The target is BLOC-1-related complex subunit 7, from Dermanyssoidea.

Target sequence: MATAVMSTPTAAKVLFEDSKFHLTERVQSNVNGLGLLARQVLKGARSQQTLGQAAKNFAAQDSTIYNSEINLSKMQTLVASMQIQTTALQKHVHMIPALKKQMEQMNL

Starting binder: SELKRIISELRKYLRGARKLIKKLKKVLKKARKEGGISAEQEKELEKLIIKLVKTFRKIAKLQAEFDAAV

Backbone model:
Amino acid sequence: MATAVMSTPTAAKVLFEDSKFHLTERVQSNVNGLGLLARQVLKGARSQQTLGQAAKNFAAQDSTIYNSEINLSKMQTLVASMQIQTTALQKHVHMIPALKKQMEQMNL
Amino acid sequence: SELKRIISELRKYLRGARKLIKKLKKVLKKARKEGGISAEQEKELEKLIIKLVKTFRKIAKLQAEFDAAV
């Protein structure tokens, strides 16, 4: 069941990799789709037709850009969750020697 | 920490791109109502498109940093 998978660190890693794949795909699509028109504008090919077409193509990318930002929001949450788990593990590892020493002093 | 920074910067530039696109859409809407793109509207579109190109260059660079960090 998905519930058991979602409760493990492996589930968070799987969701992160899925989000990474979708982010990479969306950014690549934006860059590829806009690159040729952008180069024409930068080279000074500034006819009304060229500017109008570039503007329409940028406008058409609005939903793709929105979805990319939403996906990054999800990834930011996943990264934060993974960092909290790592920090907790590091604290437990550092506390183990101190706890062992304290137990020895108490003859437990 | 580096990955968290890269994600934060990517979100910032994507939100900035959306703001520029919103302005672009307003100019296009006005041009359609007026039956064409005026010389003043051409200058405004050019300015917005140049800013968008610069923004997407930043996004592409950050995407490369993201790929290298993971």
């Amino acid at each position: 069941m998905a519930t058991a998978v979602m409760s493990t660190p492996t589930a968070a890693k799987v969701l992160f990799e899925d989000s990474k794949f979708h982010l990479t795909e969306r950014v690549q699509s934006n860059v590829n789709g806009l690159g040729l028109l952008a180069r024409q504008v930068l080279k000074g090919a500034r006819s009304q037709q060229t500017l109008g077409q570039a503007a329409k193509n940028f406008a058409a990318q609005d939903s793709t850009i929105y979805n990319s930002e939403i996906n990054l929001s999800k990834m930011q949450t996943l990264v934060a969750s993974m960092q909290i788990q790592t920090t907790a593990l590091q604290k437990h590892v550092h506390m183990i020697p101190a706890l062992k020493k304290q137990m020895e002093q108490m003859n437990l | 920490s580096e990955l968290k920074r890269i994600i934060s910067e990517l979100r910032k530039y994507l939100r900035g791109a959306r703001k520029l696109i919103k302005k672009l859409k307003k100019v296009l809407k006005k041009a359609r109502k007026e039956g064409g793109i005026s010389a003043e509207q051409e200058k405004e579109l050019e300015k917005l498109i140049i800013k968008l190109v610069k923004t997407f260059r930043k996004i592409a660079k950050l995407q490369a940093e993201f790929d290298a960090a993971v």

All structures and binding effects described here are computed, not measured.

## Mutant 1

Leu10→Met + Val70→Ser alters the starting binder, which is the first reference. Leu10 touches target Leu72, and Val70 rests against target Phe16 and Lys20.

The predicted effect on binding is favorable, and this mutant becomes the reference. Met10 keeps its partner, while Ser70 hydrogen-bonds to target Lys20. A hydroxyl may suit the chain end beside a lysine, though either swap could be responsible.

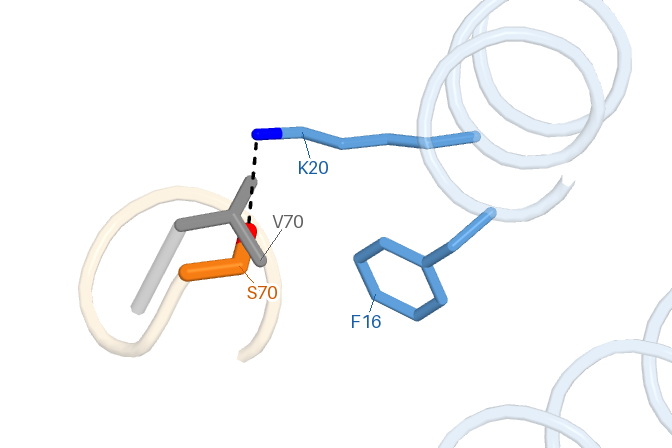
Val70→Ser, with the old side chain in gray, the new one in orange, and target Phe16 and Lys20 in blue. Here and below, any dashes link polar atoms that lie close in one sampled model; the description keeps to bonds found in a majority of the models.

## Mutant 2

Glu46→Leu + Val53→Leu + Gln63→Val changes the binder's second helix. Glu46 forms a salt bridge with target Arg46, Val53 touches target Ala38, and Gln63 hydrogen-bonds to target Thr24.

The computed binding outlook is positive, and all three swaps enter the reference. The binder shifts, bringing Leu46 to target Val41, Leu53 to target Val31 and Leu34, and Val63 to target Lys20 and Leu23. Covering this largely nonpolar stripe plausibly outweighs the lost polar bonds.

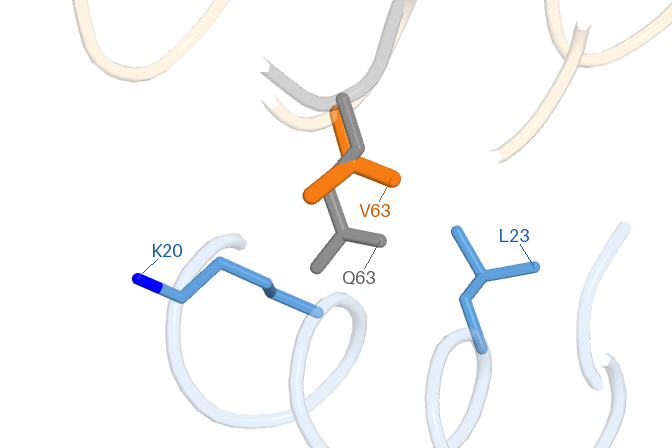
Gln63→Val beside target Lys20 and Leu23, with the old binder superimposed on the new pose.

## Mutant 3

In Arg18→Leu + Gly35→Gln + Glu42→Tyr + Phe66→Met, the outgoing arginine pairs with target Asp62. Gly35 grazes target Arg46, Glu42 touches target Val41, and Phe66 lies against target Phe16 and Met75.

The change seems to hurt predicted binding severely, so the reference stays. No reliable pose emerges. Losing the arginine's salt bridge is one possible cause among several.

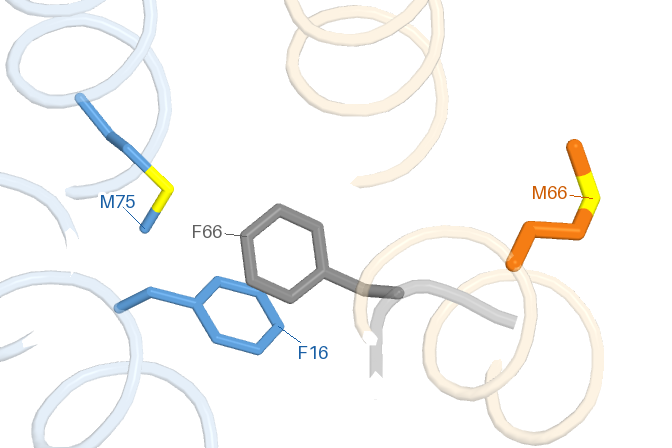
Phe66→Met near target Phe16 and Met75, with the mutant placed in the reference's pose.

## Mutant 4

Ile7→Leu + Leu52→Lys replaces two nonpolar residues. Ile7 sits against target Leu72, Met75 and Gln76, and Leu52 against target Leu34.

The computed call is far worse, and neither swap is kept. Leu7 loses target Leu72, while Lys52 still touches target Leu34 and hydrogen-bonds to target Asn30 and Gln61. Those bonds may not repay the cost of partly burying a charge.

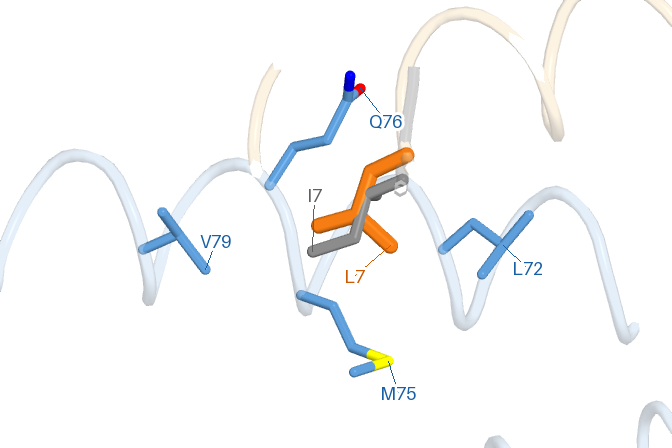
Ile7→Leu among target Leu72, Met75, Gln76 and Val79.

## Mutant 5

Arg11→Asn + Leu14→Arg + Lys25→Tyr + Arg32→Asn runs along the binder's first helix. Arg11 pairs with target Glu69, and Leu14 nestles among target Leu23, Ile65, Ser68 and Glu69. Lys25 touches target Ala59, and Arg32 meets target Gln48, Leu51 and Gly52.

The modelled effect on binding is strongly detrimental, and the reference stands. The mutant cannot be placed with confidence. Forcing arginine into a leucine's seat while removing a neighboring salt bridge is a plausible cause.

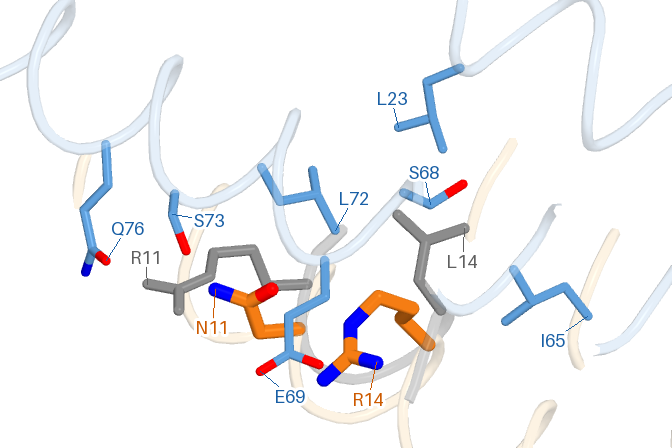
Leu14→Arg + Arg11→Asn facing target residues that include Leu23, Ile65, Glu69 and Gln76.

## Mutant 6

Lys4→Glu + Ile7→Leu + Ile49→Val + Phe56→Ala involves both helices. Lys4 skims the target, and Ile7 touches target Leu72, Met75 and Gln76. Ile49 meets target Leu34, Leu37 and Ala38, while Phe56 reaches target Val27, Asn30, Leu34 and Ile65.

The predicted binding outlook is positive, making this the new reference. Glu4 stays peripheral, Leu7 adds target Val79, and Val49 meets target Ala38, Val41 and Leu42. Ala56 keeps only target Leu34, but binder Met10 and Ile21 now reach target Val27 and Leu34, respectively. Smaller side chains may let the helices settle together, although no swap is tested alone.

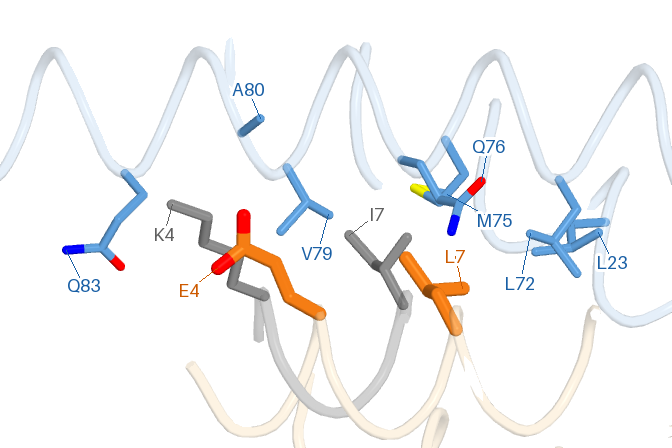
Ile7→Leu + Lys4→Glu near target Leu72, Met75, Gln76, Val79 and Ala80.

## Mutant 7

Glu4→Asn + Leu28→Val + Ala31→Trp + Ile37→Leu mostly falls near the loop between the binder's helices. Glu4 hardly reaches the target, whereas Leu28 touches target Ala54, Ala55 and Phe58. Ala31 meets target Leu51, and Ile37 meets target Arg46.

In the prediction, the change hurts greatly, and it is dropped. Asn4 hydrogen-bonds to target Gln76 and Trp31 adds target Gly44 and Ala45, but Val28 leaves target Ala54 and Ala55, and Leu37 has no lasting partner. The bulky indole may disturb the local fit.

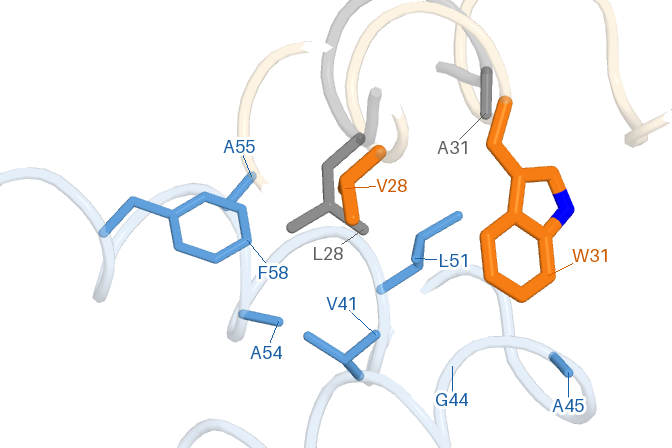
Leu28→Val + Ala31→Trp amid target Val41, Ala45, Leu51, Ala55 and Phe58.

## Mutant 8

Glu42→Lys + Leu45→His lies early in the second helix, where Glu42 brushes target Arg46 and Leu45 touches target Val41.

The predicted call is much worse, leaving the reference in place. His45 keeps target Val41, Lys42 finds no stable contact, and binder Ile37 loses target Arg46. Reversing a charge near that arginine could turn attraction into repulsion, even without close contact.

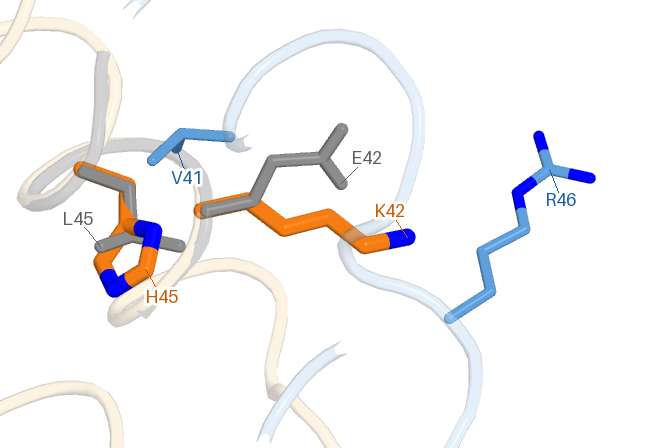
Leu45→His + Glu42→Lys beside target Val41 and Arg46.

## Mutant 9

Arg18→Ser + Ile21→Ala + Arg32→Gln shortens three side chains. Arg18 bridges target Asp62 and Glu69, Ile21 lies among target Leu34, Phe58, Gln61 and Asp62, and Arg32 covers target Gln48, Leu51 and Gly52.

The expected effect on binding is heavily detrimental, so the reference holds. Ser18 and Ala21 scarcely reach the target, and Gln32 makes no persistent contact. The shorter residues probably sacrifice both charge pairing and packing.

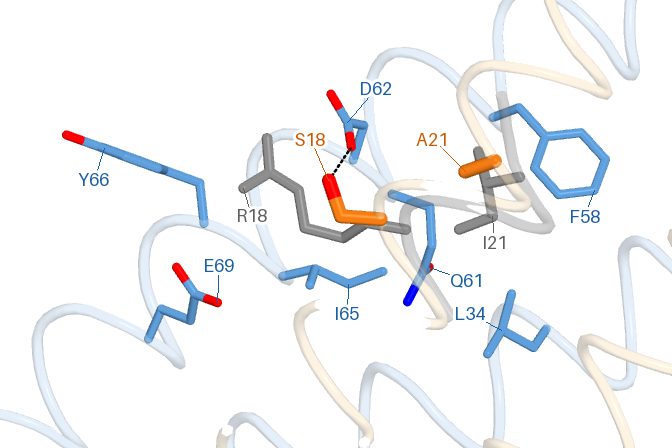
Ile21→Ala + Arg18→Ser opposite target Leu34, Phe58, Asp62, Ile65 and Glu69.

## Mutant 10

Arg32→Lys + Glu42→Lys + Asp67→Asn changes three charged residues. Arg32 rests on the patch around target Gln48, Glu42 lies near target Arg46, and Asp67 forms a salt bridge with target Lys20.

The computed binding outlook is strongly negative, and the mutant is set aside. Lys32 makes a backbone hydrogen bond with target Gln48, Lys42 has no steady partner, and Asn67 loses the salt bridge. Lys42 is shared with Mutant 8, which again suggests repulsion.

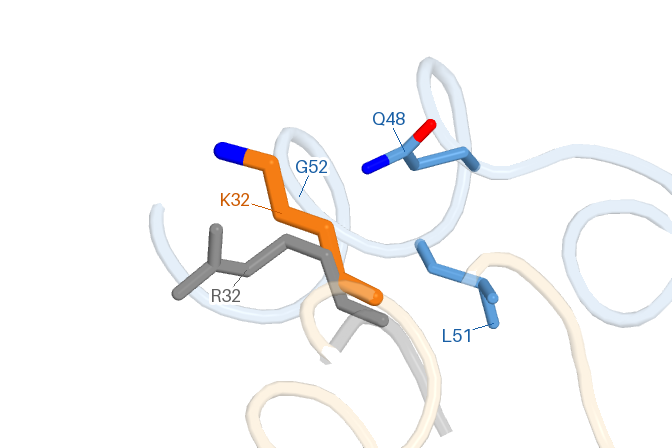
Arg32→Lys against target Gln48, Leu51 and Gly52.

## Mutant 11

In Leu14→Ile + Lys29→Leu + Glu42→Ile, the original leucine touches target Ile65 and Glu69. Lys29 meets target Ala55, and Glu42 grazes target Arg46.

The change appears to hurt modelled binding badly and is not retained. Leu29 and Ile42 behave much like their predecessors, but Ile14 loses target Ile65. Branching nearer the backbone may fit poorly at position 14, and losing the acid at 42 may also contribute.

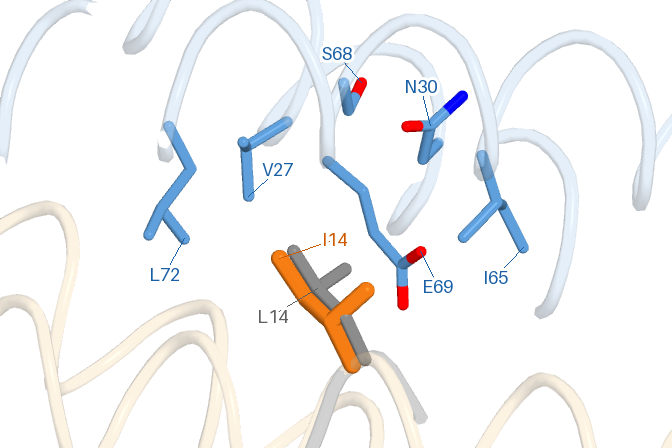
Leu14→Ile among target Val27, Ile65, Ser68, Glu69 and Leu72.

## Mutant 12

Arg32→Lys + Val63→Gln + Asp67→Asn revisits the arginine on target Gln48 and the aspartate paired with target Lys20. Val63 touches target Thr24 and Val27.

The computed call is no real difference, and the reference remains. Lys32 again bonds with target Gln48, while Gln63 and Asn67 hydrogen-bond to target Thr24. Two of these swaps also occur in Mutant 10, which points to Lys42 as the problem there, although Gln63 could be compensating here.

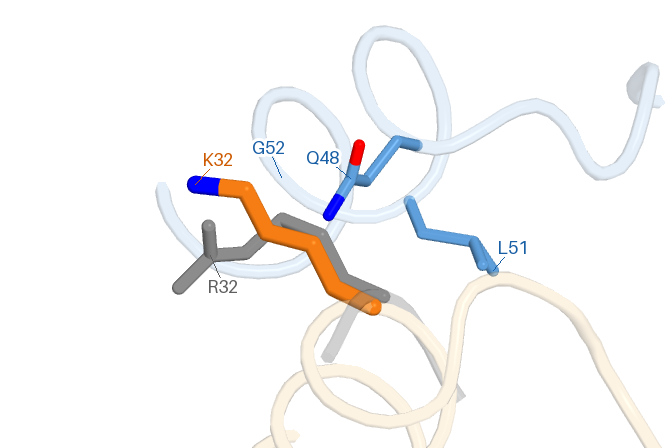
Arg32→Lys beside target Gln48, Leu51 and Gly52.

## Mutant 13

Leu45→His + Ile50→Lys replaces a leucine touching target Val41 and an isoleucine with no regular target partner.

The predicted effect on binding is about neutral, and the reference is unchanged. His45 hydrogen-bonds to the backbone of target Leu51, and Lys50 leans on target Leu42. These positions seem to tolerate polar groups, which further implicates Lys42 in Mutant 8.

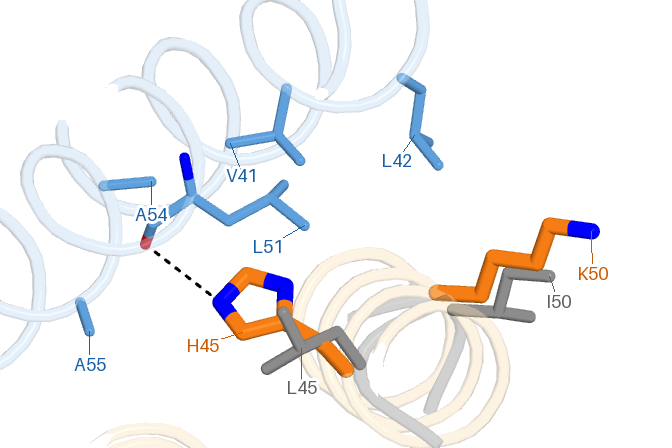
Leu45→His + Ile50→Lys near target Val41, Leu42 and Leu51, with the old binder superimposed on the new pose.

## Mutant 14

In Arg18→Gln + Leu52→Val, the original arginine bridges target Asp62 and Glu69 and lies along target Ile65 and Tyr66. Leu52 touches target Leu34.

The modelled binding outlook is sharply negative, and both swaps are discarded. Gln18 hydrogen-bonds to target Asp62, and Val52 still reaches target Leu34. A neutral amide is probably a poor substitute for a cation between two acids, though valine's lower helix propensity may matter too.

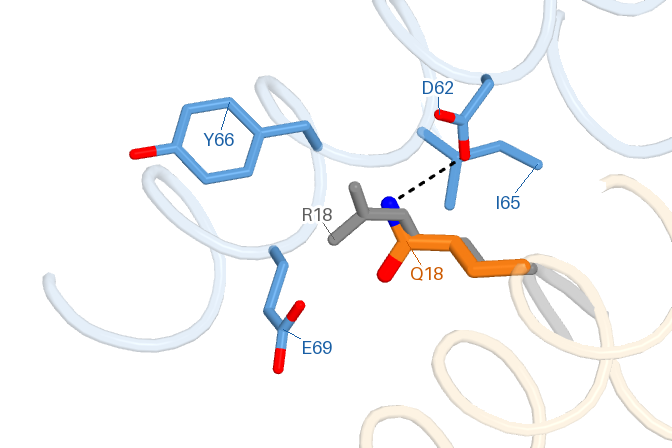
Arg18→Gln facing target Asp62, Ile65, Tyr66 and Glu69.

## Mutant 15

Leu7→Ile + Ala56→Met + Val63→Gln + Asp67→Asn spans both helices. Leu7 touches target Leu72, Met75, Gln76 and Val79, and Ala56 meets target Leu34. Val63 contacts target Thr24 and Val27, and Asp67 pairs with target Lys20.

The change seems to do little to predicted binding, so the reference stays. Ile7 keeps the same partners, Met56 adds target Asn30 and Val31, Gln63 retains target Val27, and Asn67 gives up the salt bridge. Gains and losses may roughly cancel.

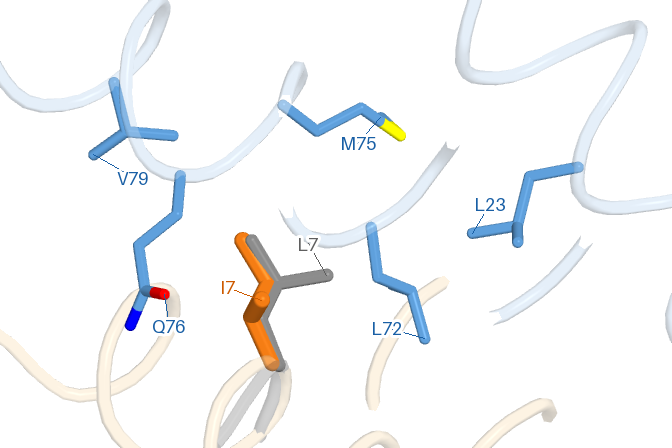
Leu7→Ile among target Leu23, Leu72, Met75, Gln76 and Val79.

## Mutant 16

Leu14→Ile + Ala31→Trp + Val63→Trp introduces two aromatic side chains. Leu14 touches target Ile65 and Glu69, Ala31 meets target Leu51, and Val63 meets target Thr24 and Val27.

The predicted call is far worse, and the reference stands. No dependable pose is found, so contacts cannot explain the result. The tryptophans may crowd the interface, and Ile14 also appears in the unfavorable Mutant 11.

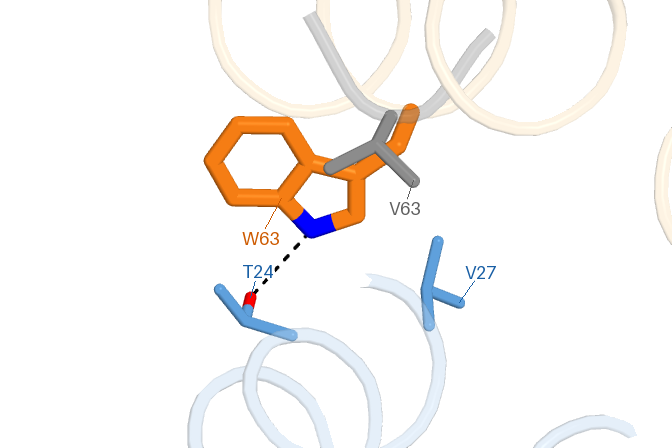
Val63→Trp beside target Thr24 and Val27.

## The resulting design

Mutant 6, which also carries the swaps of Mutants 1 and 2, is the best design overall and is predicted to be far better than the start.

Final binder: SELERILSEMRKYLRGARKLIKKLKKVLKKARKEGGISAEQEKELLKLVIKLLKTARKIAKLVAEFDAAS

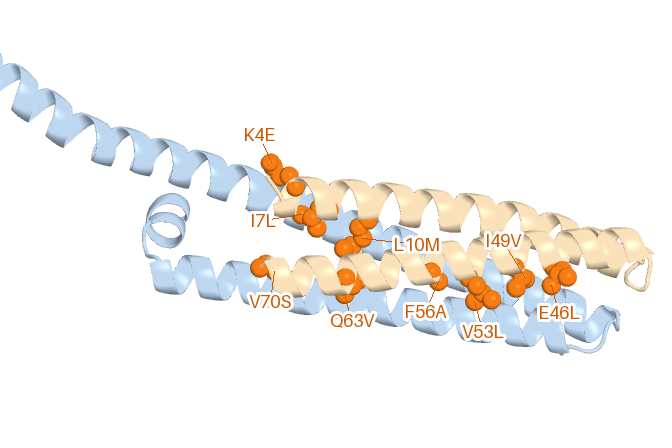
The final complex, with the target in pale blue, the binder in pale orange, and side chains that differ from the start as orange spheres.

The predictions favor two helices that present a mostly aliphatic face, although each positional preference is inferred from combined swaps. On the first helix, Leu7 (or isoleucine) and Met10 cover target Leu72, Leu14 meets target Ile65, and Ile21, Leu24 and Leu28 gather around target Phe58. On the second, Val49, Leu52, Leu53, Ala56 and Val63 follow the target's stripe from Leu42 to Val27. Position 56 needs no aromatic ring, and position 63 also accepts glutamine.

Around this face, the predictions favor complementary charges: Arg18 between target Asp62 and Glu69, and Glu42 near target Arg46. Ser70 offers target Lys20 a hydrogen bond, while the salt bridge from binder Asp67 appears dispensable. The features to avoid in the binder, each seen only in mutants predicted to be much worse, are loss of Arg18 or Glu42, isoleucine or arginine at 14, alanine at 21, lysine or valine at 52, and tryptophan at 31 or 63.